Refining a Minibinder for Shikimate Kinase, One Swap at a Time

The target is shikimate kinase, the enzyme that uses ATP to phosphorylate shikimate on the route to aromatic amino acids. The sequence used here may be one domain of it.

Target sequence: MPSNPRGGTSALARKPLALLGFMGSGKTVVGALVAARAGARFHDLDLMIEQEAGMTIADIFATRTEAAFRALEKELLPKALTPGSVVALGGGTLIDDANWRLVATQSMTVYLEVPFQAMWGRVHAQSGRPLIAGRSRDEIEALFERRRPRYEESSCRVDGDRPAEVVAAEVMRLWCG

The site combines helical surface, including stretches from Ile57 to Glu73 and from Arg135 to Tyr151, with loops around Met23, Gly91 and Leu131. Greasy patches (Phe61, Ala58, Ala62, Ile140, Leu143) sit among many charges, with arginines such as Arg129 and Arg147 near acids such as Asp46 and Glu66.

The binder is a 75-residue helical minibinder.

Starting binder: MSKFEEARKILEENADSVPNMSPEEVENLFFTLLKLAAEDGPEARSEIVRLFVKQVPGAHPDVVKDLLALYREMQ

The two are predicted to dock like this:
């Protein structure tokens, strides 16, 4: 769809928006808000995987291999990266260099930056569940630090340690304008 | 005995107890198994995760979901 001077760049002409970040960064909530405000489609890759497999991700792990899960992830990723869409990517998707290259070349990448302490507090505060038992805190912090450089390769960084509505408004300005 | 077989035996020994475990105890079991199996390489690690998810069938669905989310960030 070509640009139209009367309306500017249409949602269908715009590169997909890929939201990146560690667990607890708010990718899904912020992504849904941005999509709603922009009148854009929202793709959640994990949900697409579950729909394609006809079962939950846990069931995929239990009944098939981890490699089968990763193969579905790689197969469906290009289908999530449609022009004008907002895409939330599941954990670990961008560890694969080919997946990263596809996302980086085909989309506007925005890292929702949340400090580890804030991320830990969000996960810990969820009602009715333990935080990951506290014993694993150092291991999870090390994992967070190992993932951070990949996320920092994003085109843009946004302070994600704010209310989702505020974060979504900033992301909207970066993506739309 | 391989570290994977050690982990598998621990899982089997605790399988009947899982429904009565606290979420914290389920998490501790998962990380114990994961650390042991990882000593035998990524394939063993992946297989112990598969067996764990099979042995905890719906007893702790939210805990399993969170543990898989963390595992998926590892590589």
């Amino acid at each position: 769809m070509p640009s139209n001077p009367r309306g500017g760049t249409s949602a269908l002409a715009r590169k997909p928006l890929a939201l990146l970040g560690f667990m607890g960064s708010g990718k899904t909530v912020v992504g849904a808000l941005v999509a709603a405000r922009a009148g854009a489609r929202f793709h959640d890759l994990d949900l697409m995987i579950e729909q394609e497999a006809g079962m939950t991700i846990a069931d995929i792990f239990a009944t098939r291999t981890e490699a089968a899960f990763r193969a579905l992830e790689k197969e469906l990723l290009p289908k999530a990266l449609t022009p004008g869409s907002v895409v939330a990517l599941g954990g670990g998707t961008l560890i694969d260099d080919a997946n990263w290259r596809l996302v980086a070349t085909q989309s506007m990448t925005v890292y929702l930056e949340v400090p580890f302490q804030a991320m830990w507090g969000r996960v810990h505060a969820q009602s009715g569940r333990p935080l990951i038992a506290g014993r694993s805190r150092d291991e999870i912090e090390a994992l967070f630090e190992r993932r951070r450089p990949r996320y920092e390769e994003s085109s843009c960084r946004v302070d994600g340690d704010r209310p989702a509505e505020v974060v979504a408004a900033e992301v909207m300005r970066l993506w739309c304008g | 005995m391989s570290k994977f077989e050690e982990a598998r035996k621990i899982l089997e020994e605790n399988a009947d107890s899982v429904p009565n475990m606290s979420p914290e105890e389920v998490e501790n079991l998962f990380f114990t198994l994961l650390k042991l199996a990882a000593e035998d390489g990524p394939e063993a690690r992946s297989e112990i995760v598969r067996l764990f998810v099979k042995q905890v069938p719906g007893a702790h669905p939210d805990v399993v979901k969170d543990l898989l989310a963390l595992y998926r960030e590892m590589q």

In its modelled complex, the binder's Leu68, Val53 and Leu70 covered greasy patches, while Arg72, Asp66 and Lys35 paired with target charges. Each round tested one swap on the template, meaning the best design so far. All structures and outcomes here are computed, not measured, so every binding effect is a prediction.

Round 1. Pro57→His, in the binder's third helix, was superior by the score, and His57 joined the template. Pro57 had made no steady contact, whereas His57 packed against the target's Ala58. Elsewhere, the binder's Pro23 moved from Pro130 to Arg129, and its Arg72 lost its packing on Phe61. A side chain long enough to reach the target probably helped.

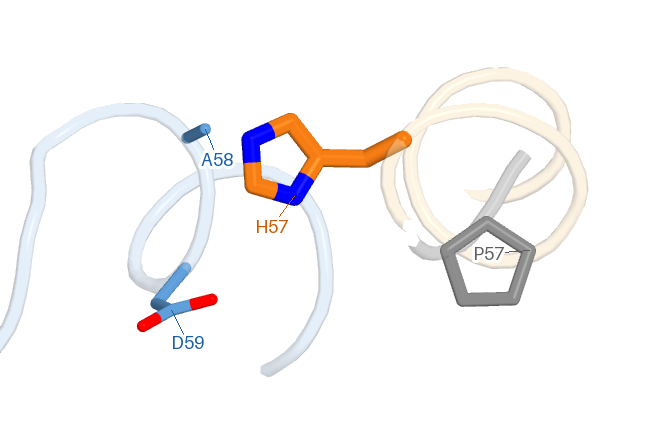
Close-up of Pro57→His, with the old side chain gray, the new one orange and the target's Ala58 and Asp59 blue. In every panel, a dashed line is a polar contact in that particular model; the text goes by what most predictions agree on, which may be fewer bonds.

Round 2. Leu68→Met, in the fourth helix, was inferior by the score, so the template kept Leu68. That leucine had packed on the target's Ala58 and Phe61; the methionine held only Phe61. Both side chains are greasy, so the lost contact with Ala58 is the likelier reason.

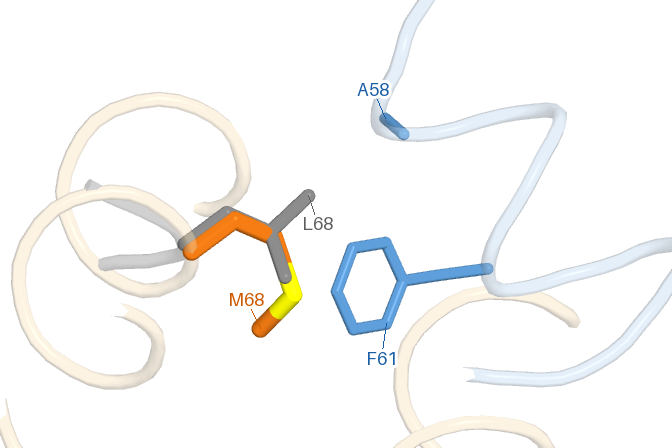
Close-up of Leu68→Met beside the target's Ala58 and Phe61.

Round 3. Asn28→Asp, in the second helix, came out level by the score, and Asn28 stayed. Both side chains only grazed the target's Arg135. The aspartate brought a negative charge towards a positive one, but no salt bridge was modelled, which fits the unchanged result.

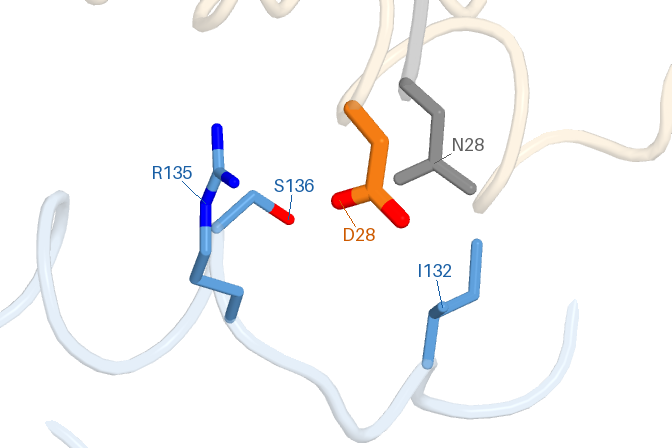
Close-up of Asn28→Asp near the target's Ile132, Arg135 and Ser136.

Round 4. With Arg72→Pro, in the fourth helix, the design was far inferior by the score, and the template was left alone. Arg72 had formed a salt bridge with the target's Asp46, packed on Phe69 and made a hydrogen bond to Arg70 through its own backbone, despite the like charge of Arg70 nearby. The model of the proline version was too uncertain for its contacts to be read. Proline carries no charge to pair with Asp46 and tends to disrupt helices, which probably both hurt.

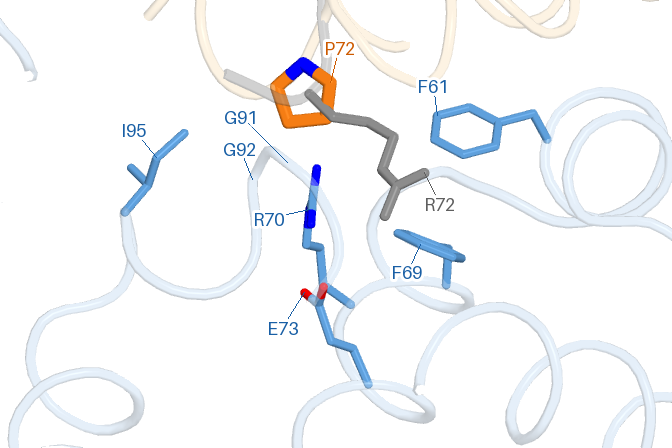
Close-up of Arg72→Pro, with the target's Phe61, Phe69, Arg70, Glu73, Gly91, Gly92 and Ile95.

Round 5. Lys54→Leu, in the third helix, was level by the score and was not carried forward. Lys54 had just brushed the target's Ala62, while the leucine packed against it properly. Alanine is small, so the extra greasy contact may have been worth little.

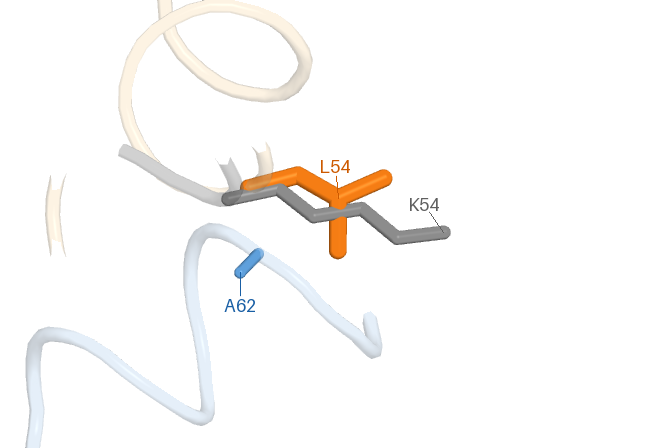
Close-up of Lys54→Leu beside the target's Ala62.

Round 6. Ala69→Asp, in the fourth helix, left the design level by the score, and Ala69 was retained. The alanine had packed on the target's Met23, which the aspartate merely skimmed. So small a side chain probably contributed little there, leaving little to lose.

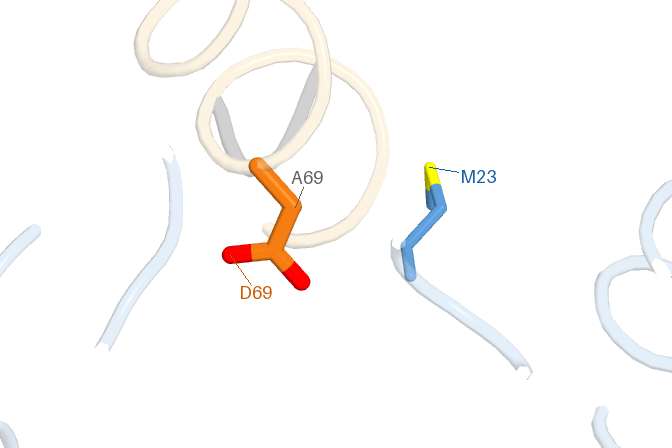
Close-up of Ala69→Asp beside the target's Met23.

Round 7. Leu68→Phe returned to the position tried in round 2 and was far inferior by the score; Leu68 remained. The phenylalanine kept the leucine's contacts with the target's Ala58 and Phe61 and added Ile57. The binder's Met74 also gained a backbone hydrogen bond to Arg147, though its Ser46 no longer packed on Glu66. The contact list does not explain so large a drop; the bulk of the aromatic ring is one possible cause.

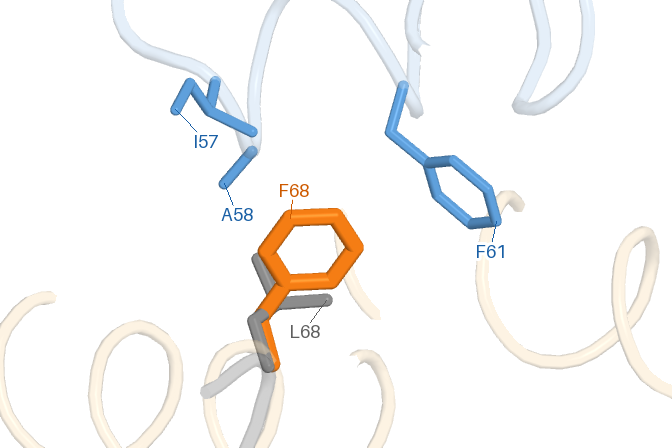
Close-up of Leu68→Phe beside the target's Ile57, Ala58 and Phe61.

Round 8. Leu70→Ile, in the fourth helix, proved level by the score, so the template did not change. Leu70 had packed on the target's Met23 and Ile140; the isoleucine held both and added Ile132. The two side chains are equally greasy and similar in size, which probably explains the tie.

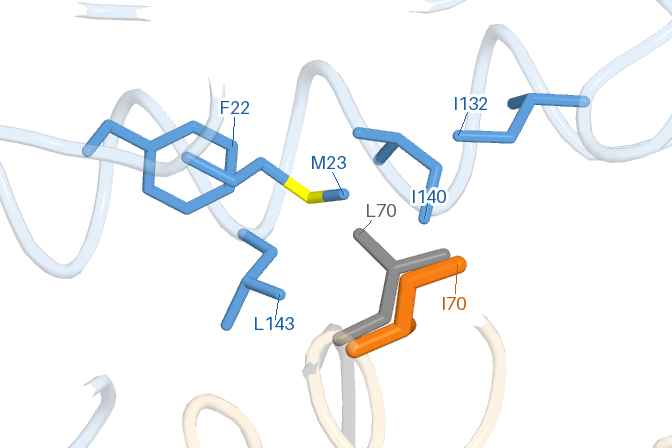
Close-up of Leu70→Ile among the target's Phe22, Met23, Ile132, Ile140 and Leu143.

Round 9. Pro23→Asp, in the second helix, was level by the score and was set aside. The proline had packed on the target's Arg129, and the aspartate packed on Pro130 instead. Despite its charge, it formed no salt bridge with Arg129 in the model, so one modest contact seems to have replaced another.

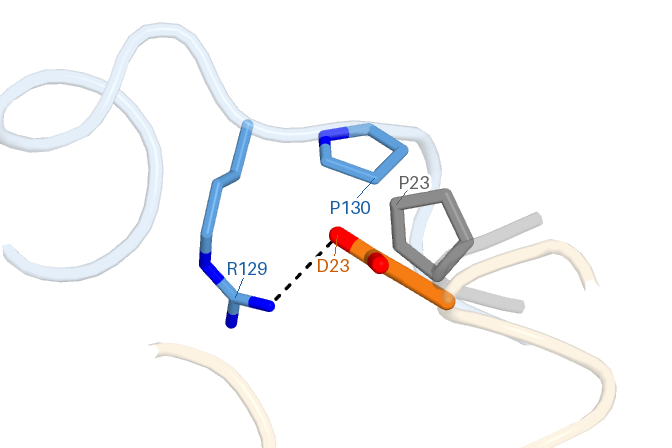
Close-up of Pro23→Asp near the target's Arg129 and Pro130.

Round 10. Phe31→Met, also in the second helix, gave a design level by the score, and Phe31 stayed in place. Phe31 had packed on the target's Ser136, whereas the methionine just touched Glu139. Serine is small and polar, so the aromatic ring was probably gaining little from it.

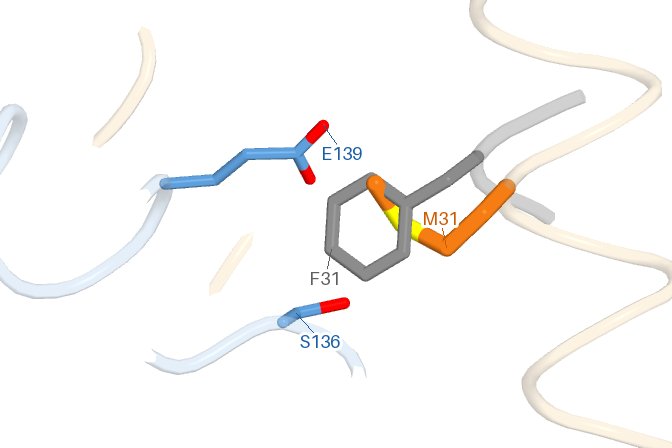
Close-up of Phe31→Met near the target's Ser136 and Glu139.

Round 11. Gln75→Pro, at the binder's last residue but one, was superior by the score, and Pro75 joined His57 in the template. Gln75 had packed on the target's Ile95; the proline made only light contact with Ile95, Leu143 and Arg146. The clearer gain was next door, where the binder's Glu73 now packed on Arg147 and formed a salt bridge with it. That pairing of opposite charges may account for the improvement.

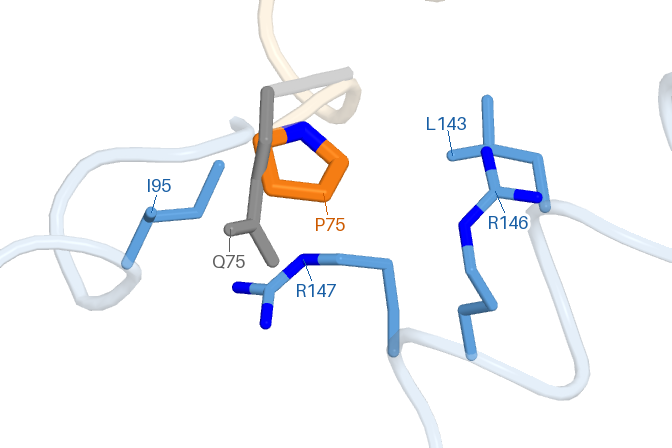
Close-up of Gln75→Pro, with the target's Ile95, Leu143, Arg146 and Arg147.

Round 12. Arg50→Tyr, in the third helix, was inferior by the score, and the template kept Arg50. In the template, the arginine's side chain made a hydrogen bond to the backbone of the target's Ala62 and also packed on that residue; the tyrosine only packed. Val49 and Val53 of the binder gained packing on Phe61, and its Leu70 on Leu143, yet the design still lost ground. The missing hydrogen bond is a plausible reason.

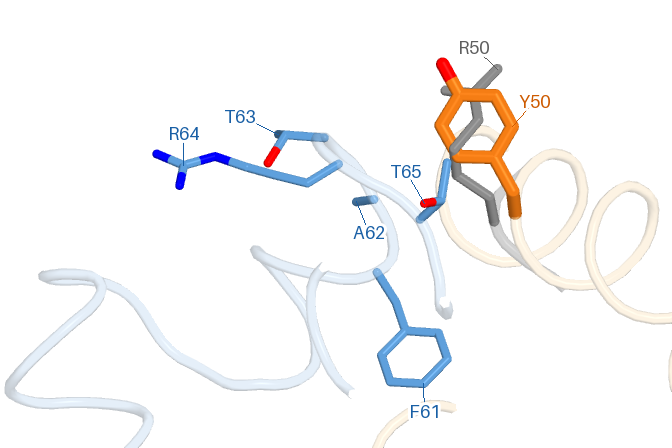
Close-up of Arg50→Tyr, with the target's Phe61, Ala62, Thr63, Arg64 and Thr65.

Round 13. Arg72→Glu was inferior by the score, so Arg72 stayed. The arginine's salt bridge with the target's Asp46 vanished, as did its side-chain hydrogen bond to the backbone of Gly91. The new glutamate sat near Asp46 and the target's own Glu73, all negative, though it still packed on Phe69 and kept the backbone hydrogen bond to Arg70. Elsewhere, the binder's Val49 packed on Phe61, and its Glu73 made a side-chain hydrogen bond to the backbone of Met23. Turning attraction into repulsion probably outweighed these gains.

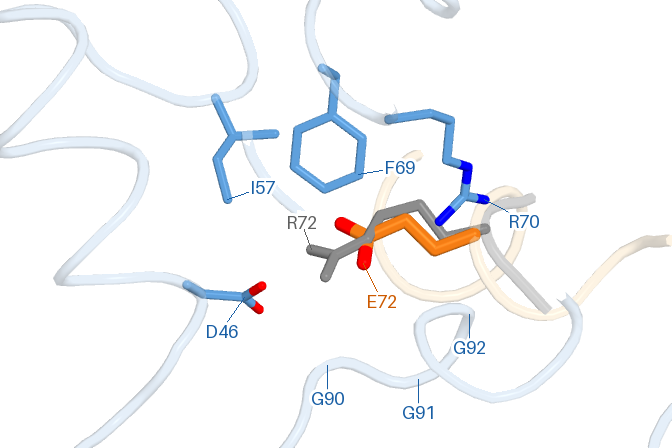
Close-up of Arg72→Glu, with the target's Asp46, Ile57, Phe69, Arg70, Gly90, Gly91 and Gly92.

Round 14. Leu68→Met, retried now that the template carried Pro75, was again inferior by the score, and Leu68 held its place. As before, the methionine kept the target's Phe61 but lost Ala58. New packing of the binder's Pro75 on Arg146 did not make up the difference.

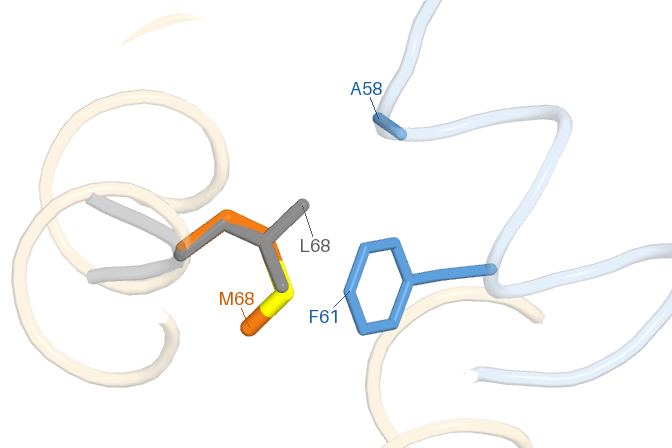
Close-up of Leu68→Met in the later template, beside the target's Ala58 and Phe61.

Round 15. His57→Gln was level by the score, and His57 stayed. The histidine had packed on the target's Ala58; the glutamine instead made a hydrogen bond to Asp59. Both side chains reach the surface, and one kind of contact seems to have stood in for the other.

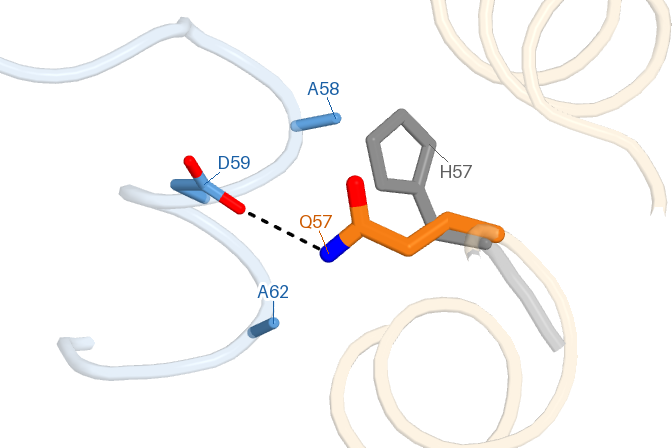
Close-up of His57→Gln, with the target's Ala58, Asp59 and Ala62.

Round 16. Val63→Leu, in the fourth helix, was level by the score, with Val63 retained. The valine had packed on the target's Arg129, while the leucine only grazed Pro130 and Leu131. New packing of the binder's Val49 on Phe61 may have offset that loss.

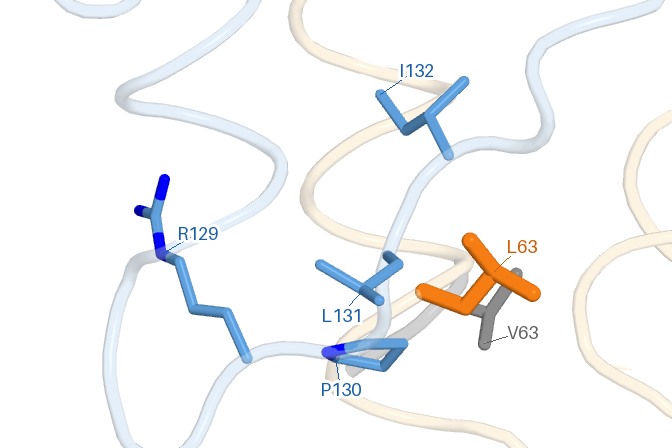
Close-up of Val63→Leu, with the target's Arg129, Pro130, Leu131 and Ile132.

Round 17. Asn28→Asp, repeated on the later template, was once more level by the score, and Asn28 remained. This time the aspartate packed on the target's Arg135 and formed a salt bridge with it. The contacts do not show why this brought no gain.

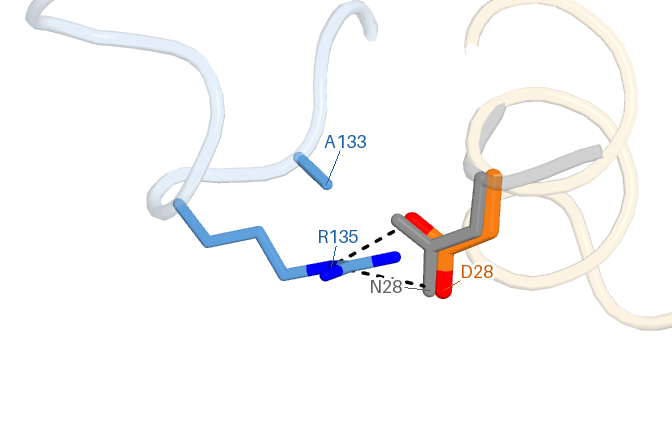
Close-up of Asn28→Asp in the later template, near the target's Ala133 and Arg135.

Round 18. Ser46→Tyr, in the third helix, was far inferior by the score, and Ser46 was kept. The serine had packed on the target's Glu66 and made a hydrogen bond to it. The tyrosine packed on Phe61, Thr65 and Glu66, and its side chain made hydrogen bonds to the backbones of Phe61 and Arg64, but the binder's Val53 lost Ala62. More contacts came with a worse result, perhaps because so bulky a side chain disturbed its surroundings.

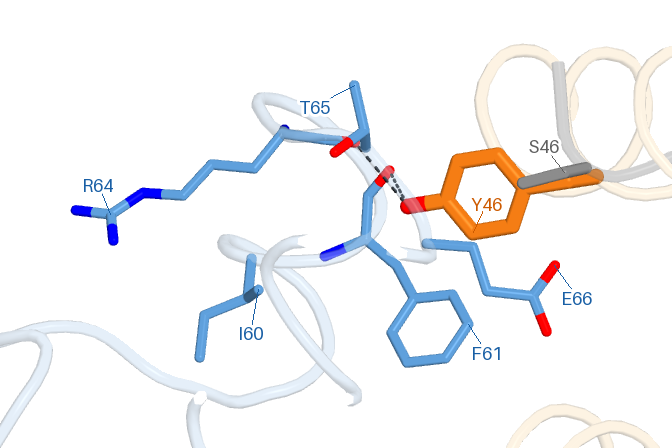
Close-up of Ser46→Tyr, with the target's Ile60, Phe61, Arg64, Thr65 and Glu66.

The best design overall carries two swaps, Pro57→His and Gln75→Pro, and is superior to the starting binder by the score.

Final binder: MSKFEEARKILEENADSVPNMSPEEVENLFFTLLKLAAEDGPEARSEIVRLFVKQVHGAHPDVVKDLLALYREMP

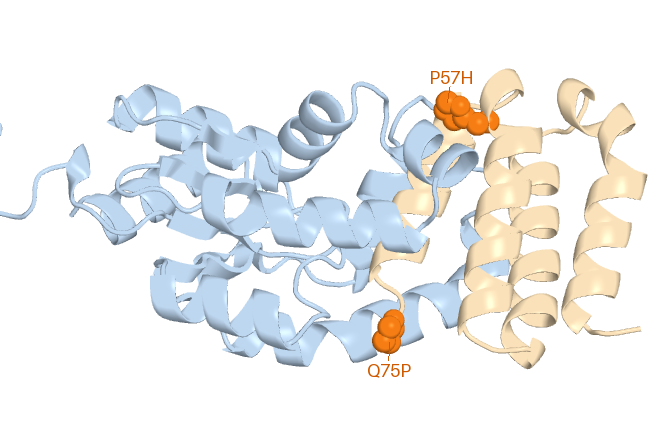
The whole final complex, with the target pale blue, the binder pale orange and the side chains that differ from the start shown as orange spheres.

What does this target want from a binder? The predictions favor leucine at position 68, against the target's Ala58 and Phe61: methionine fell short twice and phenylalanine badly. They favor a positive arginine at 72, facing Asp46; both proline and glutamate lost ground. Arginine also looks better than tyrosine at 50, beside Ala62, and small, polar serine far better than tyrosine at 46, beside Glu66.

At 57, a side chain that reaches the Ala58 and Asp59 region is favored, with histidine and glutamine about equal. Proline at 75 is favored over glutamine, possibly through the salt bridge between the binder's Glu73 and Arg147. Positions 23, 28, 31, 54, 63, 69 and 70 tolerated the swaps tried, so they look like poorer places to seek large gains.

The predictions advise against putting a negative charge near Asp46 or crowding positions 46 and 68 with aromatic rings. They also warn against counting contacts alone, since some swaps that added contacts still scored worse.